The binder, an antibody Fv, covers a surface made of a helix face, adjoining strands and loops on UNCMA_09870, an uncharacterized protein from Methanocella arvoryzae. The structures and the effect of every replacement are inferred from computer prediction, not measured.

Target sequence: MKEEEIIDAVYQAVVDHIYSVVPAKRIADLDISIGIEGRDLTIDITLVTDRTQEIDQKTIEEAIKVATEKADELMAKND

Starting design: VH: QVQLVQSGAEVKKPGASVKVSCKAFGYSFSFNPIHWVRQAPGQGLEWVGWIKPKDGDTNYAQKFQGRVTMTRDTSISTAYMELSRLRSDDTAVYYCARAGYFGGLLTIWGQGTMVTVSS VL: DIQMTQSPSSVSASVGDRVTIACRASESIDDDLNWYQQRPGKAPQLLIWAADNLASGVPSRFSGSGSGTDFTLTINSLQPEDFATYYCQQDYSEPWTFGGGTKLEIK

Numbering runs sequentially along each chain, without an antibody scheme. Binder residues are marked heavy or light, and each step is compared with the template, the best design so far.

Can you estimate whether heavy p.Tyr101Pro/p.Phe102Arg/p.Leu105Lys improves, impairs or maintains predicted binding? In CDR-H3, heavy Tyr101 rests on target Ala24 and Leu30, heavy Phe102 has no stable partner, and heavy Leu105 meets target Ala28.

It is predicted to improve binding, and the variant becomes the template. Heavy Pro101 keeps target Leu30, heavy Arg102 lies against target Tyr19 and Ala24, and heavy Lys105 only grazes the surface. The new packing may outweigh the backbone hydrogen bonds lost elsewhere, but no single replacement can take the credit.

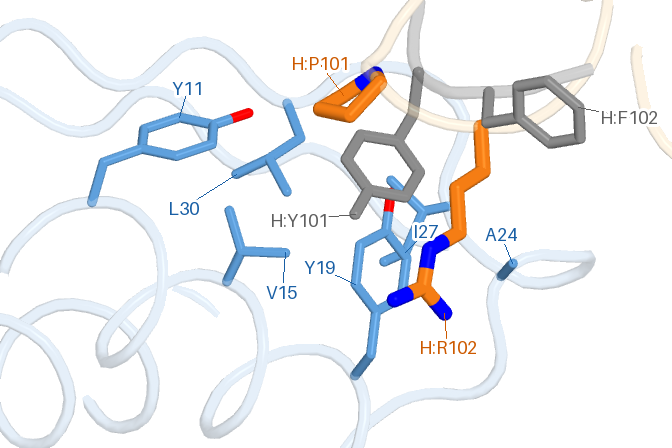
Heavy p.Tyr101Pro/p.Phe102Arg, with old side chains gray, new ones orange, and target residues including Tyr19, Ala24 and Leu30 blue. These views use one predicted model apiece and draw its polar contacts as dashes; the text counts only contacts that most of the models share.

Would ordering heavy p.Ser30Arg give you a better binder than the template? This CDR-H1 serine makes no lasting contact.

Yes, a better one is predicted, and the replacement is kept. The arginine forms salt bridges with target Glu4 and Asp8, while heavy Lys54 loses its bridge to the latter. A long, positive side chain probably reaches helix acids that serine cannot.

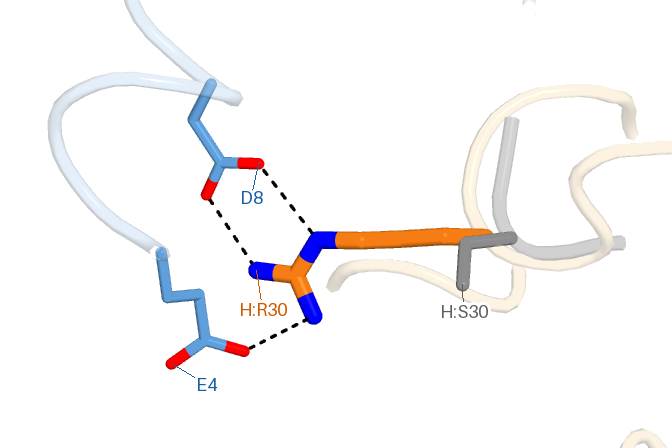
Heavy p.Ser30Arg beside target Glu4 and Asp8.

What happens to binding in the heavy p.Ser28Tyr variant? The serine, also in CDR-H1, sits against target Ser33.

Predicted binding stays put, and so does the template. Tyrosine meets the same strand residue, so its ring seems to add little.

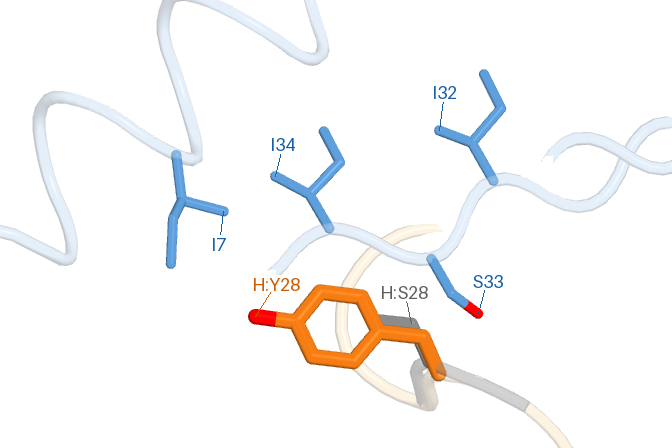
Heavy p.Ser28Tyr near target Ile32, Ser33 and Ile34.

How does heavy p.Arg98His change affinity for the target? This CDR-H3 arginine forms a salt bridge with target Asp29.

It lowers the predicted affinity, so arginine stays. Histidine hydrogen-bonds to the same aspartate, but being shorter and mostly neutral, it presumably cannot match the charge pairing.

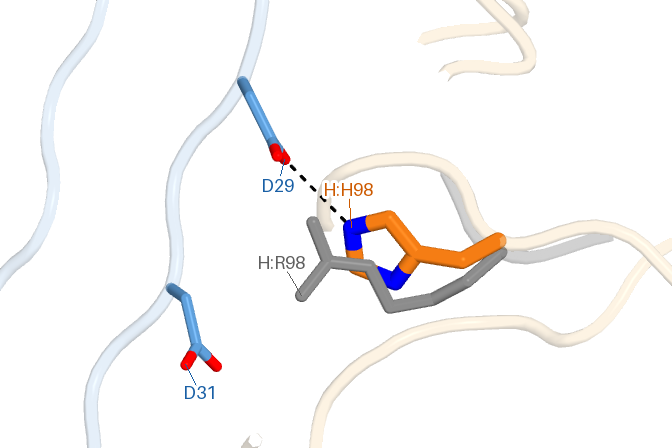
Heavy p.Arg98His with target Asp29 and Asp31.

Does heavy p.Phe31Tyr/p.Arg102Phe/p.Lys105Trp favour binding or disfavour it? Heavy Phe31 in CDR-H1 touches target Ile7 and Tyr11, heavy Arg102 engages target Tyr19 and Ala24, and heavy Lys105 brushes target Lys25, Ile27 and Ala28.

It is predicted to disfavour binding strongly and is dropped. Heavy Tyr31 hydrogen-bonds to target Asp8 and the other new rings find packing around target Ile27, but heavy Asn32 loses its hydrogen bond to the target backbone. The bulk may shift the fit, though the three effects cannot be separated here.

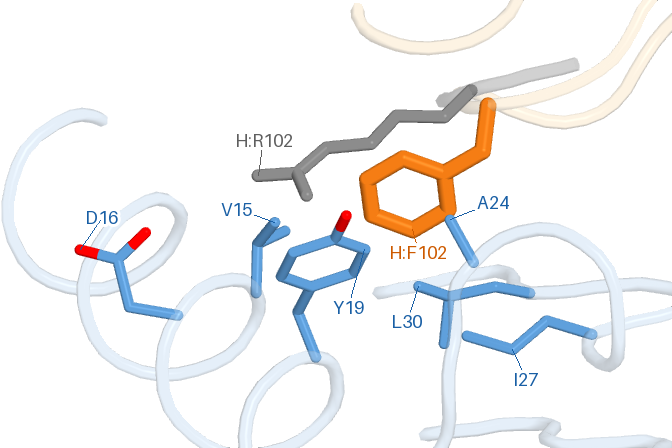
Heavy p.Arg102Phe among target Val15, Tyr19, Ala24, Ile27 and Leu30.

Would you expect heavy p.Asn32Arg to improve, impair or maintain binding? The CDR-H1 asparagine hydrogen-bonds to the backbone of target Leu30.

It is expected to impair binding severely, and the template stands. The prediction gives no reliable placement from which to read contacts. Arginine may simply be too long for a site so close to the target strand.

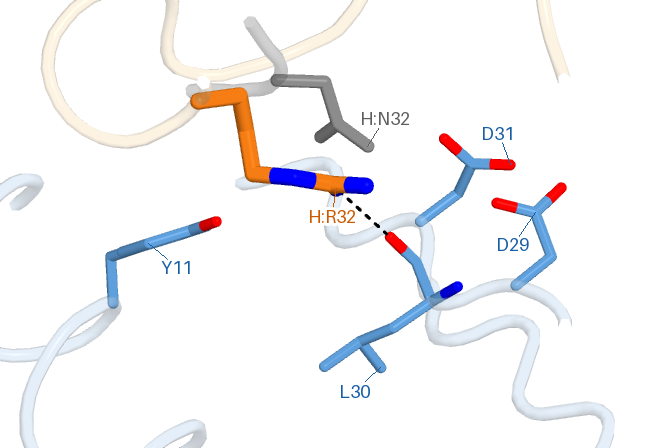
Heavy p.Asn32Arg near target Asp29, Leu30 and Asp31.

Would heavy p.Arg102Phe/p.Lys105Trp together with light p.Trp49Tyr give you a better binder? Heavy Arg102 contacts target Tyr19 and Ala24, and heavy Lys105 skims the nearby loop. Light Trp49, a framework residue, covers target Arg26, Ile27, Ala28, Thr49 and Asp50.

No, a far worse one is predicted, and nothing is kept. Heavy Phe102 meets target Val15 and Tyr19, and heavy Trp105 meets target Lys25. Light Tyr49 hydrogen-bonds to the backbone of target Arg26 and Ala28 but no longer reaches Thr49 or Asp50. The heavy pair now appears in two poor variants, which casts suspicion on it without clearing the tyrosine.

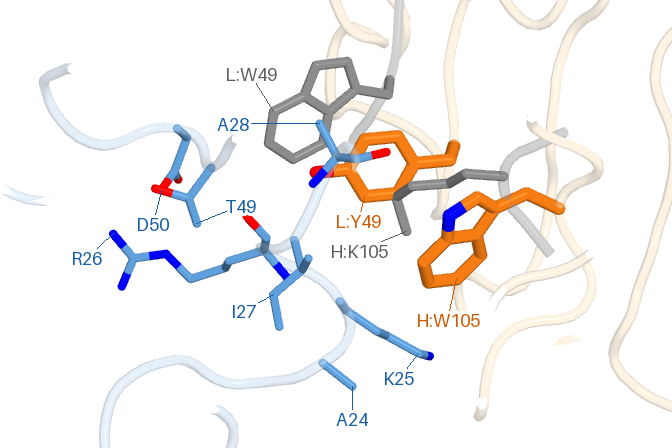
Light p.Trp49Tyr and heavy p.Lys105Trp with target Ala24 through Ala28, Thr49 and Asp50.

What happens to binding with heavy p.Ser28Gln? The serine still rests on target Ser33.

It is predicted to go up slightly, making this the template. Glutamine keeps that contact and hydrogen-bonds to the backbone of target Ile34, while heavy Arg102 gains a salt bridge with target Asp16. A flexible amide may suit the strand's exposed backbone better than serine or tyrosine does.

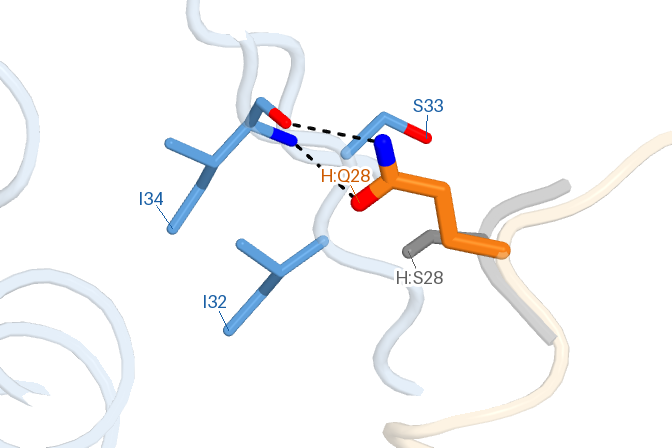
Heavy p.Ser28Gln alongside target Ile32, Ser33 and Ile34.

How does heavy p.Phe31Leu change affinity? The phenylalanine lies against target Tyr11 and hydrogen-bonds to it through its own backbone.

It sharply lowers the computed affinity, so the template is unchanged. Leucine keeps both interactions, but heavy Asn32 loses its bond to target Leu30 and the CDR-H3 contacts shift. A flat ring may seat this region better than a branched side chain.

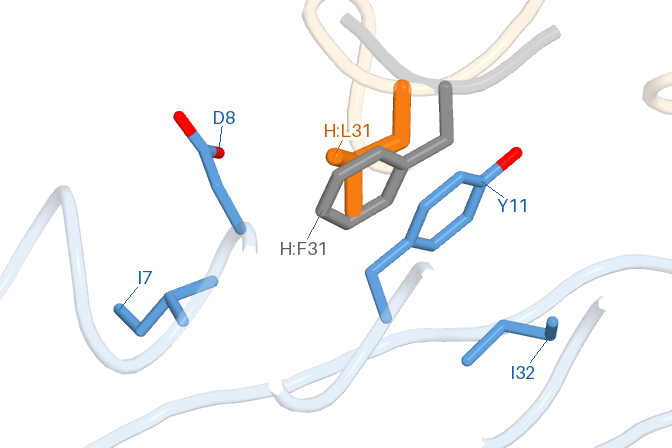
Heavy p.Phe31Leu facing target Ile7, Asp8 and Tyr11.

Does light p.Trp49Ser favour binding or disfavour it? The tryptophan spans target Arg26 to Ala28, along with Thr49 and Asp50.

It disfavours predicted binding by a wide margin, and tryptophan stays. Serine scarcely reaches target Ala28, and heavy Arg98 loses its salt bridge with target Asp29. Removing the broad ring probably takes away support for the wider interface.

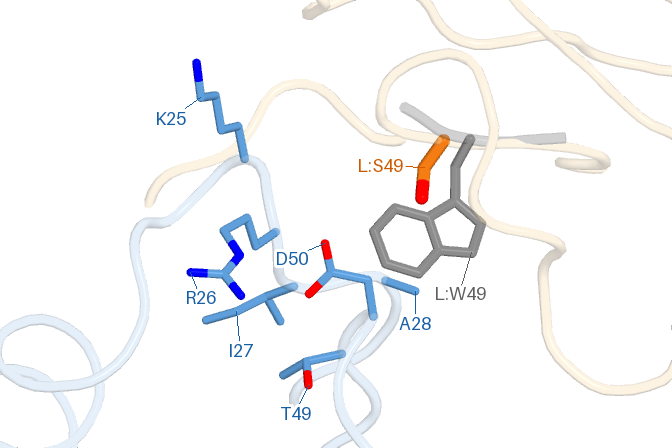
Light p.Trp49Ser opposite target Arg26, Ile27, Ala28, Thr49 and Asp50.

Can you judge whether light p.Ala50Asn improves, impairs or maintains modelled binding? This CDR-L2 alanine makes only glancing contact with target Lys25.

It is expected to maintain binding and is not adopted. Asparagine hydrogen-bonds to that lysine's backbone, but losses elsewhere, including the bridge from heavy Arg102 to target Asp16, may cancel the gain.

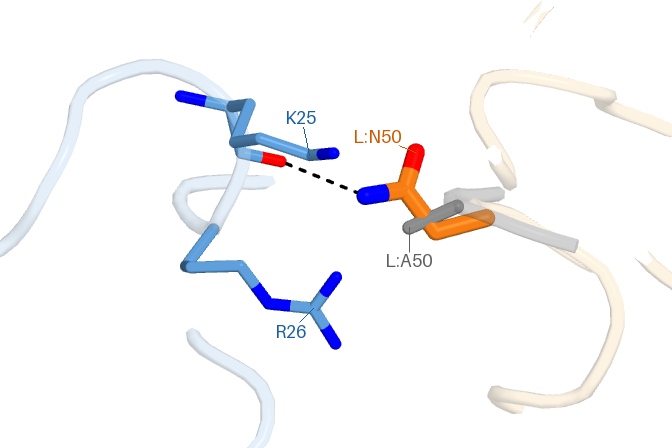
Light p.Ala50Asn next to target Lys25 and Arg26.

Would ordering heavy p.Pro101Val give you a better binder? The proline nestles against target Tyr19 and Leu30.

No, a worse one is expected, so proline remains. Valine holds only target Leu30, and neighbouring heavy Arg102 loses its polar links to target Asp16 and Tyr19. Proline's rigidity may keep CDR-H3 in a suitable shape.

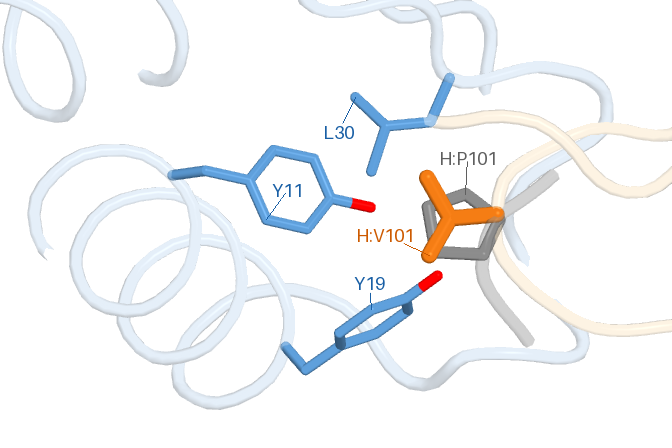
Heavy p.Pro101Val with target Tyr11, Tyr19 and Leu30.

What happens to binding in the heavy p.Lys105Tyr variant? The lysine just skirts target Ala24, Lys25, Ile27 and Ala28.

Predicted binding goes down steeply, and lysine is retained. The variant cannot be placed with confidence, and lysine's faint contacts do not explain so large a drop. A ring may crowd this spot, as tryptophan may in the earlier combinations.

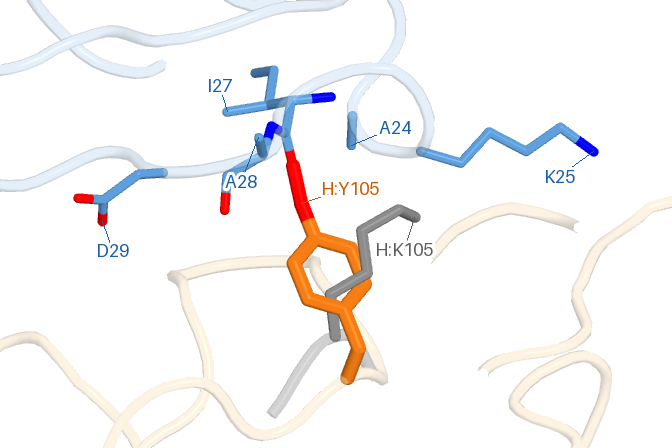
Heavy p.Lys105Tyr near target Ala24, Lys25, Ile27 and Ala28.

How does heavy p.Arg30Tyr change affinity? The arginine pairs its charge with target Glu4 and Asp8.

It leaves the modelled affinity about unchanged, and the template keeps arginine. Tyrosine hydrogen-bonds to both acids, suggesting that reaching them with a donor matters more than carrying a charge.

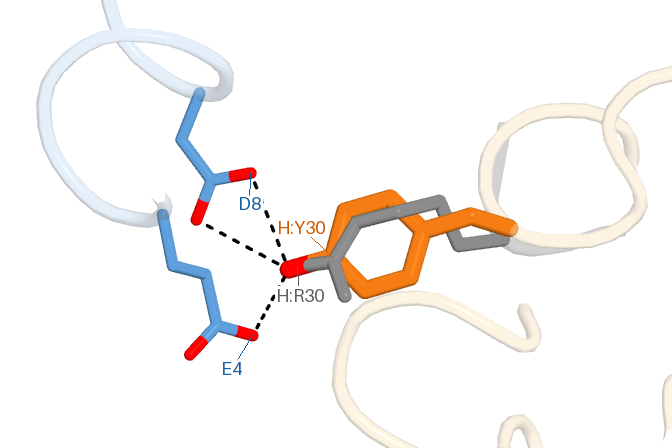
Heavy p.Arg30Tyr beside target Glu4 and Asp8.

Does heavy p.Phe31Tyr alone favour binding or disfavour it? The phenylalanine's partner is still target Tyr11.

It slightly favours predicted binding and is carried forward. The ring stays on target Tyr11, and a hydrogen bond to target Asp8 plausibly supplies the gain. The earlier triple containing this tyrosine therefore probably suffers from its CDR-H3 replacements.

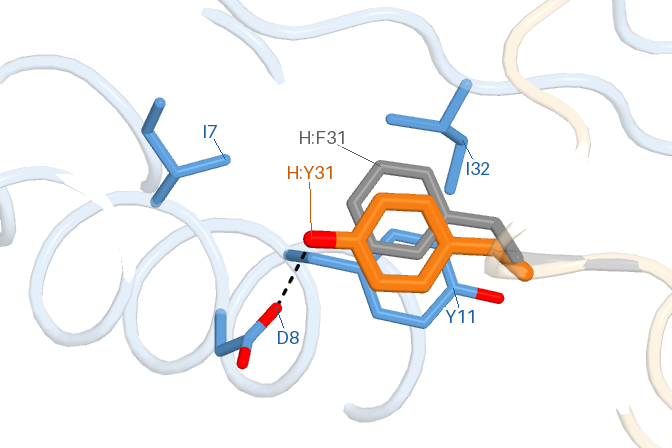
Heavy p.Phe31Tyr with target Ile7, Asp8 and Tyr11.

Would you estimate that heavy p.Tyr31Met improves, impairs or maintains computed binding? The tyrosine engages target Asp8 and Tyr11.

It is predicted to impair binding greatly and is set aside. Methionine still touches target Tyr11 but loses the bond to target Asp8. Phenylalanine also lacks that bond and leucine fares badly too, so the missing ring is the likelier cause.

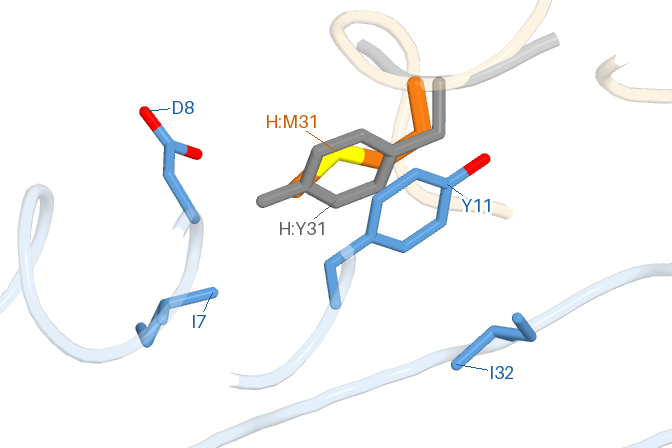
Heavy p.Tyr31Met near target Ile7, Asp8 and Tyr11.

The best design in the series carries heavy p.Ser28Gln/p.Ser30Arg/p.Phe31Tyr/p.Tyr101Pro/p.Phe102Arg/p.Leu105Lys. It has a confidently modelled interface and is predicted to bind far better than the start.

Its sequence: VH: QVQLVQSGAEVKKPGASVKVSCKAFGYQFRYNPIHWVRQAPGQGLEWVGWIKPKDGDTNYAQKFQGRVTMTRDTSISTAYMELSRLRSDDTAVYYCARAGPRGGKLTIWGQGTMVTVSS VL: DIQMTQSPSSVSASVGDRVTIACRASESIDDDLNWYQQRPGKAPQLLIWAADNLASGVPSRFSGSGSGTDFTLTINSLQPEDFATYYCQQDYSEPWTFGGGTKLEIK

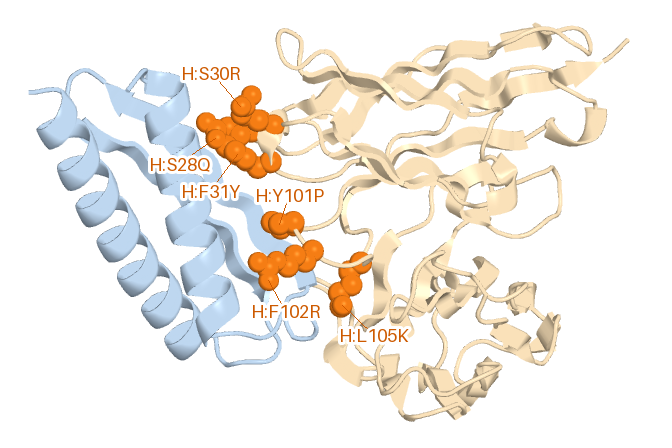
The whole final complex, with the target pale blue, the binder pale orange and side chains that differ from the start as orange spheres.

Along the target helix, the predictions favour an aromatic ring at heavy 31 against target Tyr11, preferably tyrosine, and a long hydrogen-bond donor at heavy 30 for target Glu4 and Asp8. Along the strand, they favour heavy Asn32 and, more modestly, heavy Gln28 as partners for the target backbone, with heavy Arg98 opposite target Asp29. They also favour rigid heavy Pro101 and the broad ring of light Trp49 across the target loops. Heavy Arg102 and Lys105 belong to the preferred combination, although the arginine is never tested alone. Light Asp30, Asp31 and Asp32 pair with target Lys25 or Arg26 but are never varied.

The predictions argue against leucine or methionine at heavy 31, arginine at heavy 32, histidine at heavy 98, valine at heavy 101, a bulky ring at heavy 105 and a small side chain at light 49.